User: The target is a thioredoxin family protein from Halobacillus, and the binder is a nanobody. What does the site look like?

Target sequence: MSEVILYVKDNCGLCEEVKDLLSLFEVQVVLVDIESDPALLEKYMLEIPVLKIGEEELDYRKIDYFELMKRLQ

Starting nanobody: AVQLQASGGGFVQPGGSLRLSCAASGFTSDNYVVGWFRQAPGKEREFVSYIDWDDGTTYYEDSVKGRFTISRDNSKNTVYLQMNSLRAEDTATYYCAAGDMGVSLRYAEEYWGQGTQVTVSS

Co-folded model of the target and the binder:
């Protein structure tokens, strides 16, 4: 089973939408809360949700079903 | 339309204080995050401080920790950055920025205020 990382925060509607989208694929999602680490906040506060697949990162601007199909199928 | 307006910059001597304001308008929810960033000439924009409007959680970049304090006033939809013990290296244009965490994915955007200049010099 493939593993992906999703950078999120609590009470984030667009983050929940991406979690729902990922549930359509056979992947294990590792959730990382950006408020747990100031370095993550610095990098991602205006970018979340950010999906990391291997070395590639997709922010909310690029995440949709089609882009996930290309990478997770 | 979402608008952010940063103000309160100025000239101060080392050791002085300033309070910056970031007034927000046009948000449809109370679920957003606000960050302060700064950019000195010839340098990349850098993170300074963060507040999660929803639960009030705050964070500070290491070099300002203990000197700067971020806070909010819900009645005015305004975030403040109290800057104490200012140093020459704090000289920069300061920007506030926000992201709305309550919108759907297809409507997500980042919002930036105009900069306000802070100059710390003898």
């Amino acid at each position: 089973m493939s593993e992906v990382i999703l950078y999120v925060k609590d009470n984030c509607g667009l983050c929940e939408e991406v979690k729902d989208l990922l549930s359509l694929f056979e992947v294990q999602v590792v959730l990382v809360d950006i408020e747990s680490d100031p370095a993550l906040l610095e990098k991602y506060m205006l970018e979340i949700p950010v999906l990391k697949i291997g070395e590639e990162e997709l922010d909310y601007r690029k995440i949709d079903y089609f882009e996930l199909m290309k990478r997770l199928q | 339309a979402v608008q952010l307006q940063a103000s309160g910059g100025g000239f101060v001597q080392p050791g002085g204080s300033l309070r910056l304001s970031c007034a927000a308008s046009g948000f449809t929810s109370d679920n957003y995050v606000v960050g302060w960033f700064r950019q000195a000439p010839g340098k990349e924009r850098e993170f300074v401080s963060y507040i999660d409007w929803d639960d009030g959680t705050t964070y500070y970049e290491d070099s300002v920790k203990g000197r700067f304090t971020i806070s909010r006033d819900n009645s005015k939809n305004t975030v403040y950055l109290q800057m104490n013990s200012l140093r020459a290296e704090d000289t920069a244009t300061y920007y506030c920025a926000a992201g709305d965490m309550g919108v759907s994915l297809r409507y997500a955007e980042e919002y930036w205020g105009q900069g306000t200049q802070v100059t710390v010099s003898s």

Reply: The site combines hydrophobic target residues, including Leu14, Leu41, Met45, Leu46 and Tyr60, with polar and charged ones such as Lys9, Asn11, Glu35, Glu47 and Arg61. The nanobody meets it with all three CDR loops and part of its framework. Numbering is sequential along each chain and follows no antibody scheme. All structures and effects on binding here are computed, with nothing measured.

User: What happens with methionine in place of Val34 and proline in place of Glu110 in the nanobody?

Reply: The pair is predicted to be very damaging. In CDR1, Val34 only grazes the target's Met45. In CDR3, Glu110 sits near the like-charged target Glu47, but forms a salt bridge with Arg61 and a backbone hydrogen bond to Tyr60. Proline has neither a charge nor a backbone NH, which may matter, but the candidate cannot be placed reliably and neither change can be blamed alone. The starting nanobody remains the working design.

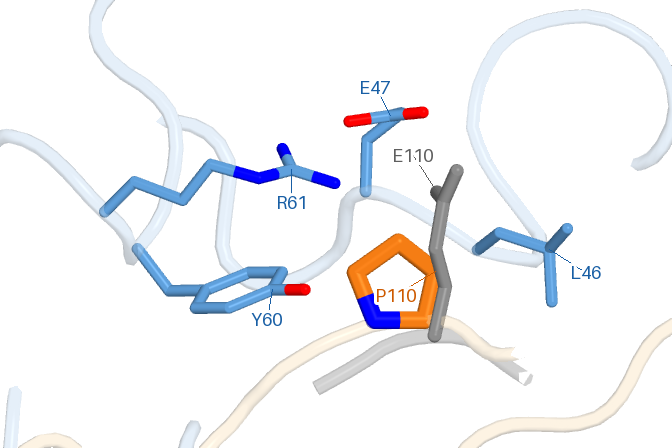
Proline in place of Glu110 near target Leu46, Glu47, Tyr60 and Arg61, with the old side chain gray, the new one orange and target residues blue. In every panel, a dashed line is a polar contact in that particular model; the text follows the consensus of the predictions, so the two can differ.

User: What about arginine in place of Asn31?

Reply: This candidate comes out far behind in the prediction. Asn31, in CDR1, hydrogen-bonds to the backbone of the target's Asn11. With arginine the binding arrangement is uncertain. A long, positive side chain may be a poor substitute for a short polar one at this contact.

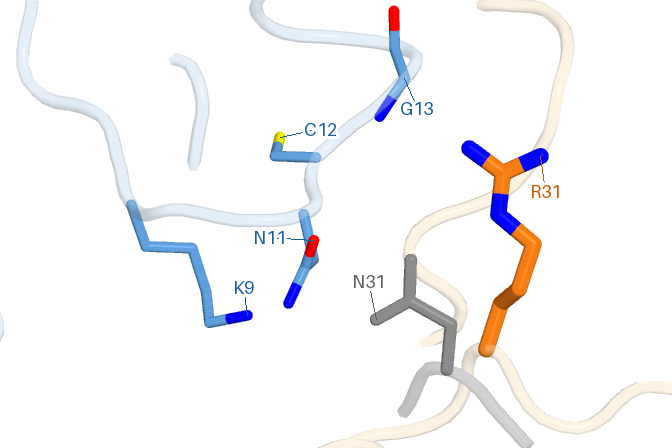
Arginine in place of Asn31, with target Lys9, Asn11, Cys12 and Gly13.

User: And histidine in place of Tyr50, with arginine in place of Ser104?

Reply: The modelled interaction gets much weaker. Tyr50, in CDR2, hydrogen-bonds to the target's Glu35 and rests against it, Leu41 and Met45, while Ser104 in CDR3 just brushes Leu14 and Glu17. The smaller histidine may not span both polar and hydrophobic partners, though without a dependable structure or separate changes, the cause stays open.

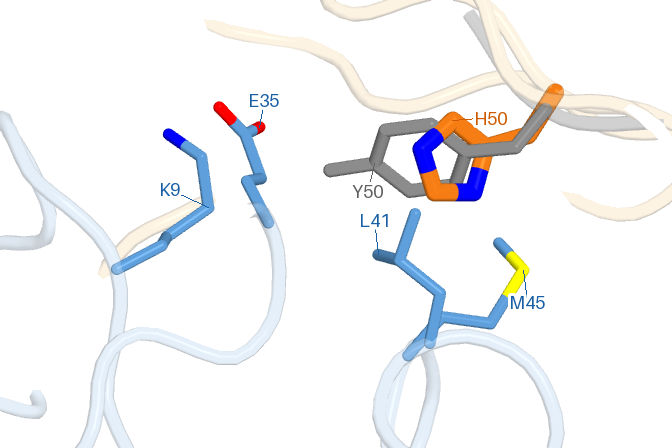
Histidine in place of Tyr50, overlaid on the earlier pose, with target Lys9, Glu35, Leu41 and Met45.

User: How does isoleucine in place of Val103 fare?

Reply: It is predicted to impair binding severely. This CDR3 valine makes only glancing contact with the target's Gly13 and Leu14, yet adding one carbon leaves no trustworthy complex. The contacts do not explain so large an effect.

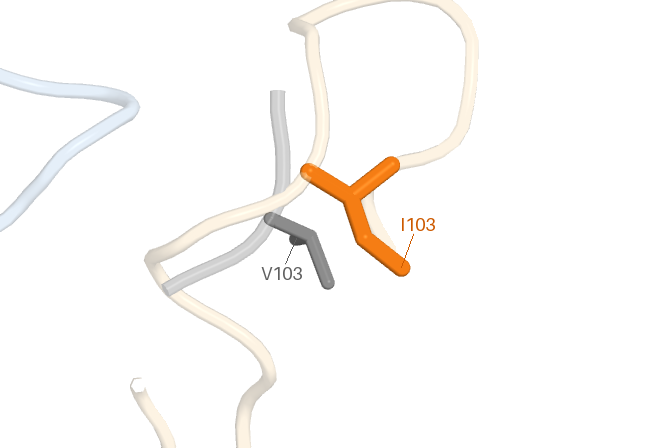
Isoleucine in place of Val103, with no target residue near enough to draw.

User: What about proline in place of Asn31 and valine in place of Ala98?

Reply: Together they are predicted to be very harmful. Asn31 bonds to the backbone of target Asn11, and Ala98 in CDR3 lies at the edge of target Leu46. The new contacts are unresolved. Proline cannot donate a hydrogen bond and restricts the loop, but valine's added bulk could also contribute.

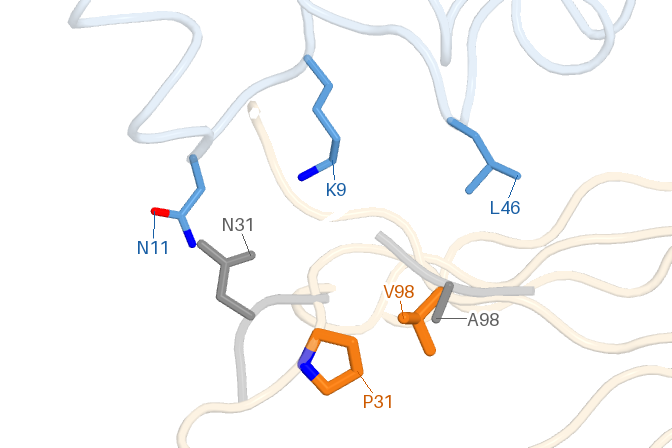
Proline in place of Asn31 and valine in place of Ala98, overlaid on the earlier pose, with target Lys9, Asn11 and Leu46.

User: What does arginine in place of Tyr59 do?

Reply: The modelled interaction gets stronger, and this becomes the working design. At this CDR2 position, arginine keeps tyrosine's hydrogen bond to the backbone of target Glu35 and its contact with Leu41, while giving up packing against Glu35 and Pro38. Its positive charge plausibly suits a region where the binder's Asp52 and Asp55 approach Glu35, although no salt bridge appears. Elsewhere, binder Val33 gains contact with Met45, binder Ala97 reaches Leu46, and binder Phe47 trades Met45 for Leu41.

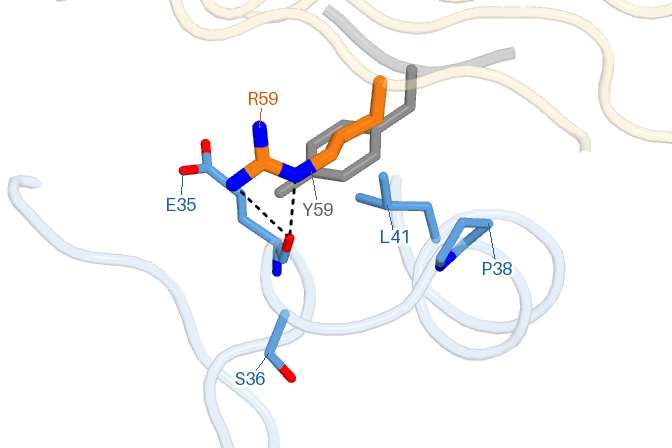
Arginine in place of Tyr59, with target Glu35, Ser36, Pro38 and Leu41.

User: On that design, what about proline in place of Glu110 alone?

Reply: It comes out behind in the prediction. Both residues lie against the target's Leu46. Proline removes the like-charge pairing with Glu47 but also the salt bridge to Arg61, suggesting a cost to losing a polar contact without supplying another.

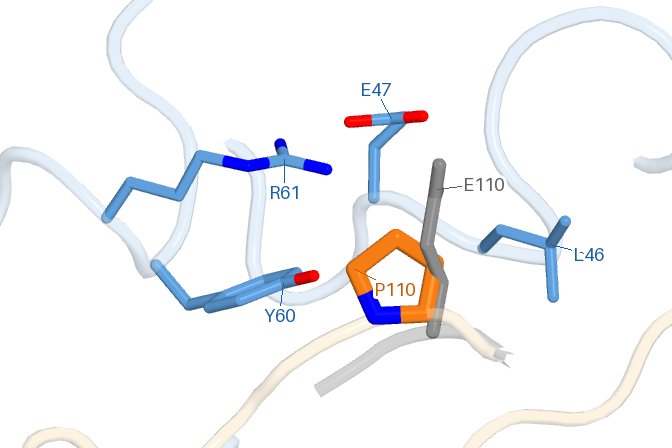
Proline in place of Glu110, with target Leu46, Glu47, Tyr60 and Arg61.

User: And valine in place of Ala108?

Reply: That change is predicted to be highly damaging. Ala108, in CDR3, nestles against the target's Leu14 and Tyr60, and the valine candidate has no reliable placement. Branching right beside the backbone may fit poorly here.

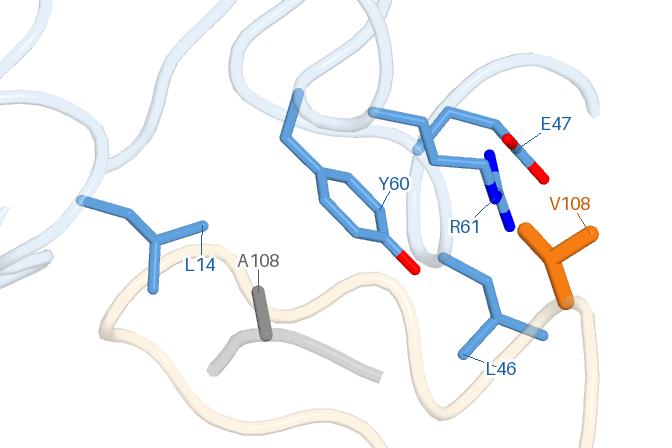
Valine in place of Ala108, overlaid on the earlier pose, with target residues including Leu14, Leu46 and Tyr60.

User: How about tyrosine in place of Ala108 and asparagine in place of Glu110?

Reply: The pair is predicted to be advantageous, and both join Arg59 in the working design. Tyr108 keeps the contacts with target Leu14 and Tyr60 and adds a hydrogen bond to the backbone of Leu46, so size alone probably does not explain valine's result.

Asn110 gives up the Arg61 salt bridge but stays against Leu46 and hydrogen-bonds to both its backbone and Glu47. A neutral amide can donate a bond to the carboxylate that glutamate would repel. Binder Asn31 also gains a further bond to target Asn11. Neither change can take the credit alone.

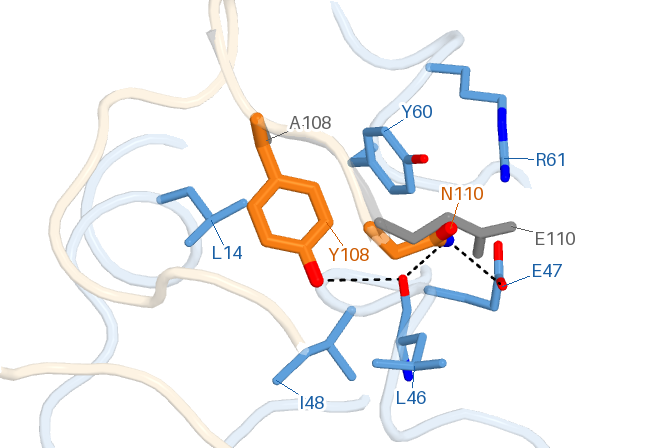
Tyrosine in place of Ala108 and asparagine in place of Glu110, with target Leu14, Leu46, Glu47, Ile48, Tyr60 and Arg61.

User: What happens with valine in place of Ala97?

Reply: Binding is predicted to be greatly impaired. Ala97, at the base of CDR3, sits against the target's Leu46. Valine yields no convincing complex, perhaps because there is room for little more than a methyl group.

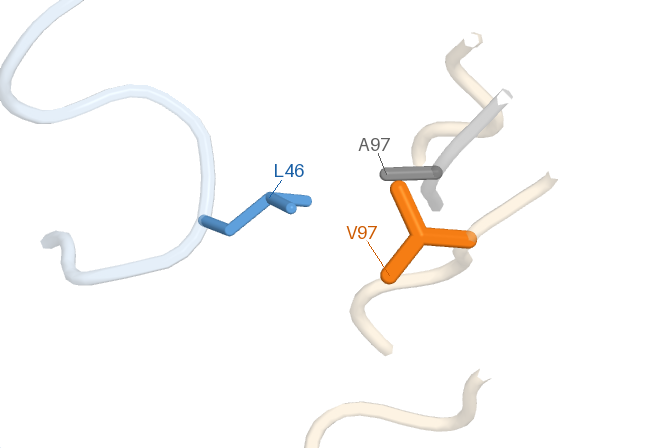
Valine in place of Ala97, with target Leu46.

User: And glycine in place of Met101?

Reply: The modelled interaction becomes far weaker. Met101, in CDR3, touches the target's Lys9, Cys12, Leu14 and Ile48, and its backbone hydrogen-bonds to that of Gly13. How the candidate would sit is unclear, but glycine removes the whole side chain and probably loosens the loop too.

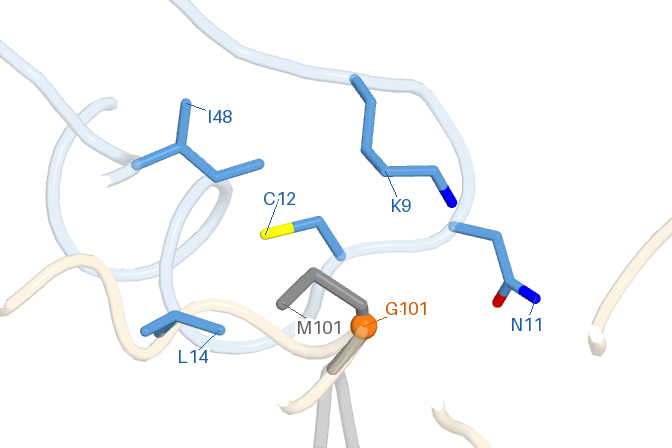
Glycine in place of Met101, overlaid on the earlier pose, with target Lys9, Asn11, Cys12, Leu14 and Ile48.

User: What about tyrosine in place of Arg59?

Reply: This reversal lands far behind in the prediction. Tyrosine retains the bond to the backbone of target Glu35 and the Leu41 contact, and even adds packing against Glu35. However, binder Asp55 again lies close to Glu35, and binder Phe47 loses its contact with Pro38 and backbone bond to Glu42. This supports the inference that positive charge matters more here than aromatic surface.

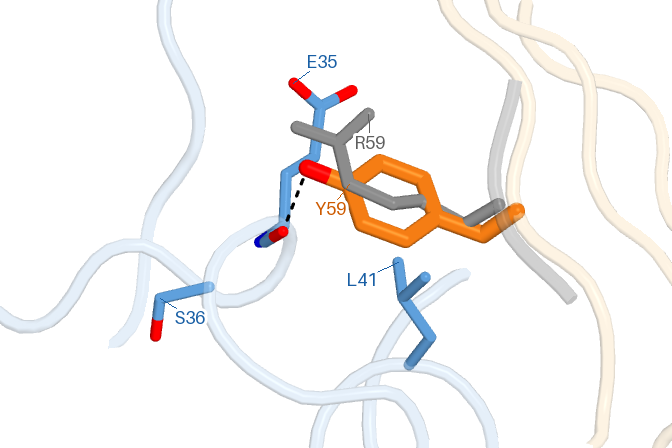
Tyrosine in place of Arg59, with target Glu35, Ser36 and Leu41.

User: How do isoleucine in place of Gly35 and methionine in place of Ala98 fare?

Reply: They are predicted to be strongly harmful. In CDR1, Gly35 hardly reaches the target's Met45, whereas isoleucine contacts both Met45 and Leu46. Position 98 still only skims Leu46. Binder Met101 picks up Met45, but framework Phe37 loses it, and hydrogen bonds from binder Asn31 to Asn11 and binder Phe47 to Glu42 disappear. Added bulk may unsettle the surrounding fit, though either change could be responsible.

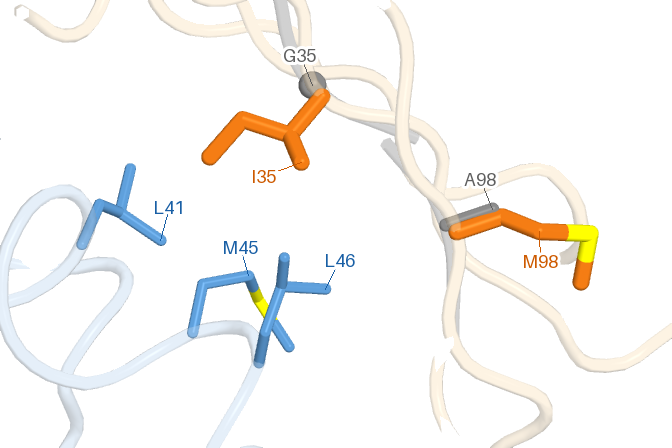
Isoleucine in place of Gly35 and methionine in place of Ala98, with target Leu41, Met45 and Leu46.

User: What does valine in place of Asn110 do?

Reply: It makes the modelled interaction much weaker. Valine contacts the target's Leu46 and Tyr60, but its side chain cannot reproduce asparagine's hydrogen bonds to Glu47 and the Leu46 backbone. Binder Val33, Phe47 and Met101 also lose interactions with Met45, Glu42 and Ile48, respectively. As with proline, hydrophobic contact alone seems insufficient here.

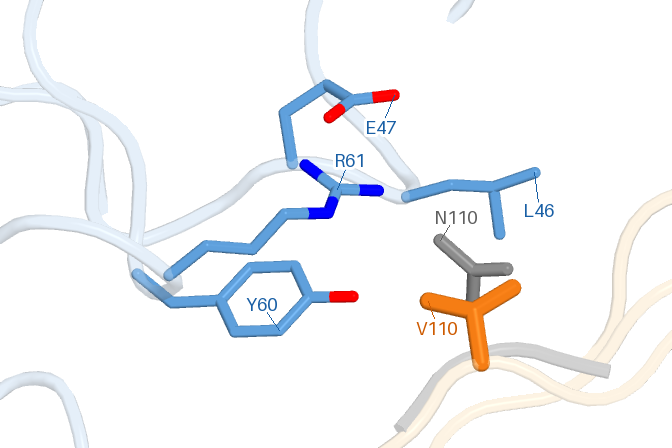
Valine in place of Asn110, with target Leu46, Glu47, Tyr60 and Arg61.

User: And methionine in place of Ala97?

Reply: It is predicted to be severely damaging. Alanine fits against target Leu46, while methionine leaves the complex poorly defined. Since flexible methionine and branched valine both fare badly, limited space is a likely explanation.

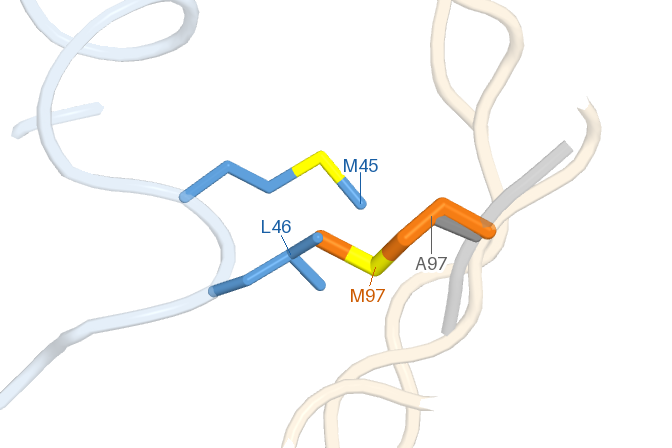
Methionine in place of Ala97, overlaid on the earlier pose, with target Met45 and Leu46.

User: What about tyrosine in place of Arg59 together with alanine in place of Tyr108?

Reply: In the prediction, this candidate falls far behind the working design. Tyr59 keeps contact with target Glu35 and Leu41, but binder Asp55 again approaches Glu35. Ala108 still touches Leu14 and Tyr60 but lacks the bond to the Leu46 backbone. Binder Asn110 swaps its Glu47 bond for a backbone bond to Tyr60, and binder Asn31 loses a bond to Asn11. Because Tyr59 alone is already very harmful in the prediction, alanine's share is unclear.

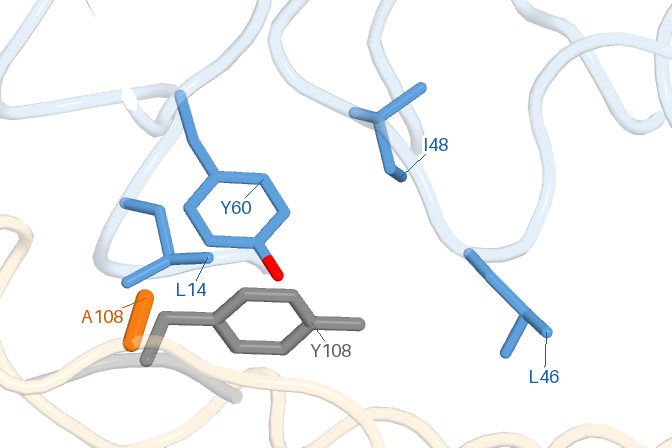
Alanine in place of Tyr108, with target Leu14, Leu46, Ile48 and Tyr60.

User: Which design is best overall?

Reply: The one with arginine in place of Tyr59, tyrosine in place of Ala108 and asparagine in place of Glu110. It comes out far ahead of the start in the prediction, with a confidently modelled interface.

Final sequence: AVQLQASGGGFVQPGGSLRLSCAASGFTSDNYVVGWFRQAPGKEREFVSYIDWDDGTTRYEDSVKGRFTISRDNSKNTVYLQMNSLRAEDTATYYCAAGDMGVSLRYYENYWGQGTQVTVSS

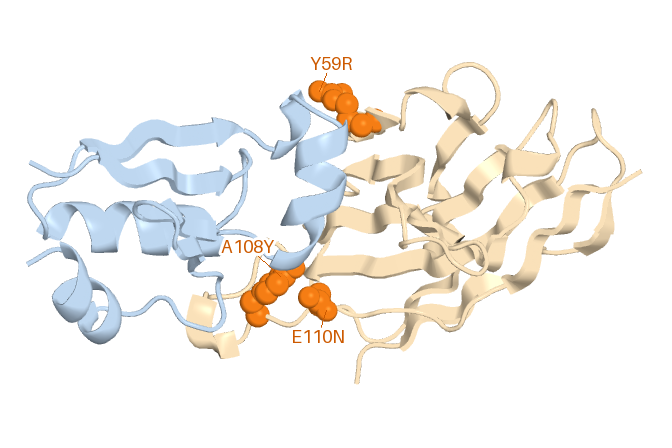
The whole final complex, with the target pale blue, the binder pale orange and side chains that differ from the start as orange spheres.

User: So what does this target want from a binder?

Reply: The predictions favor broad hydrophobic coverage with well-matched polar groups around it. Binder Val33, Phe37, Phe47, Tyr50 and Trp112 cover the target's Leu41, Met45 and Leu46, while binder Met101 and Leu105 supply large nonpolar side chains around Leu14. Of these, only Met101 is changed alone, so the others' roles rest mainly on their modelled contacts.

Near the target's acidic residues, the predictions favor arginine at binder position 59, beside Glu35, and a neutral hydrogen-bond donor such as asparagine at 110, beside Glu47. Pairing that asparagine with tyrosine at 108 lets both bond to the backbone of target Leu46. Binder position 31 appears to suit a short polar residue facing Asn11, and 97 a small alanine facing Leu46.

They argue against enlarging binder Ala97 or Val103, adding bulk at 35 and 98 together, stripping the side chain from 101, putting valine at 108, or making 110 nonpolar. Extra packing is not expected to help when it costs the surrounding hydrogen bonds.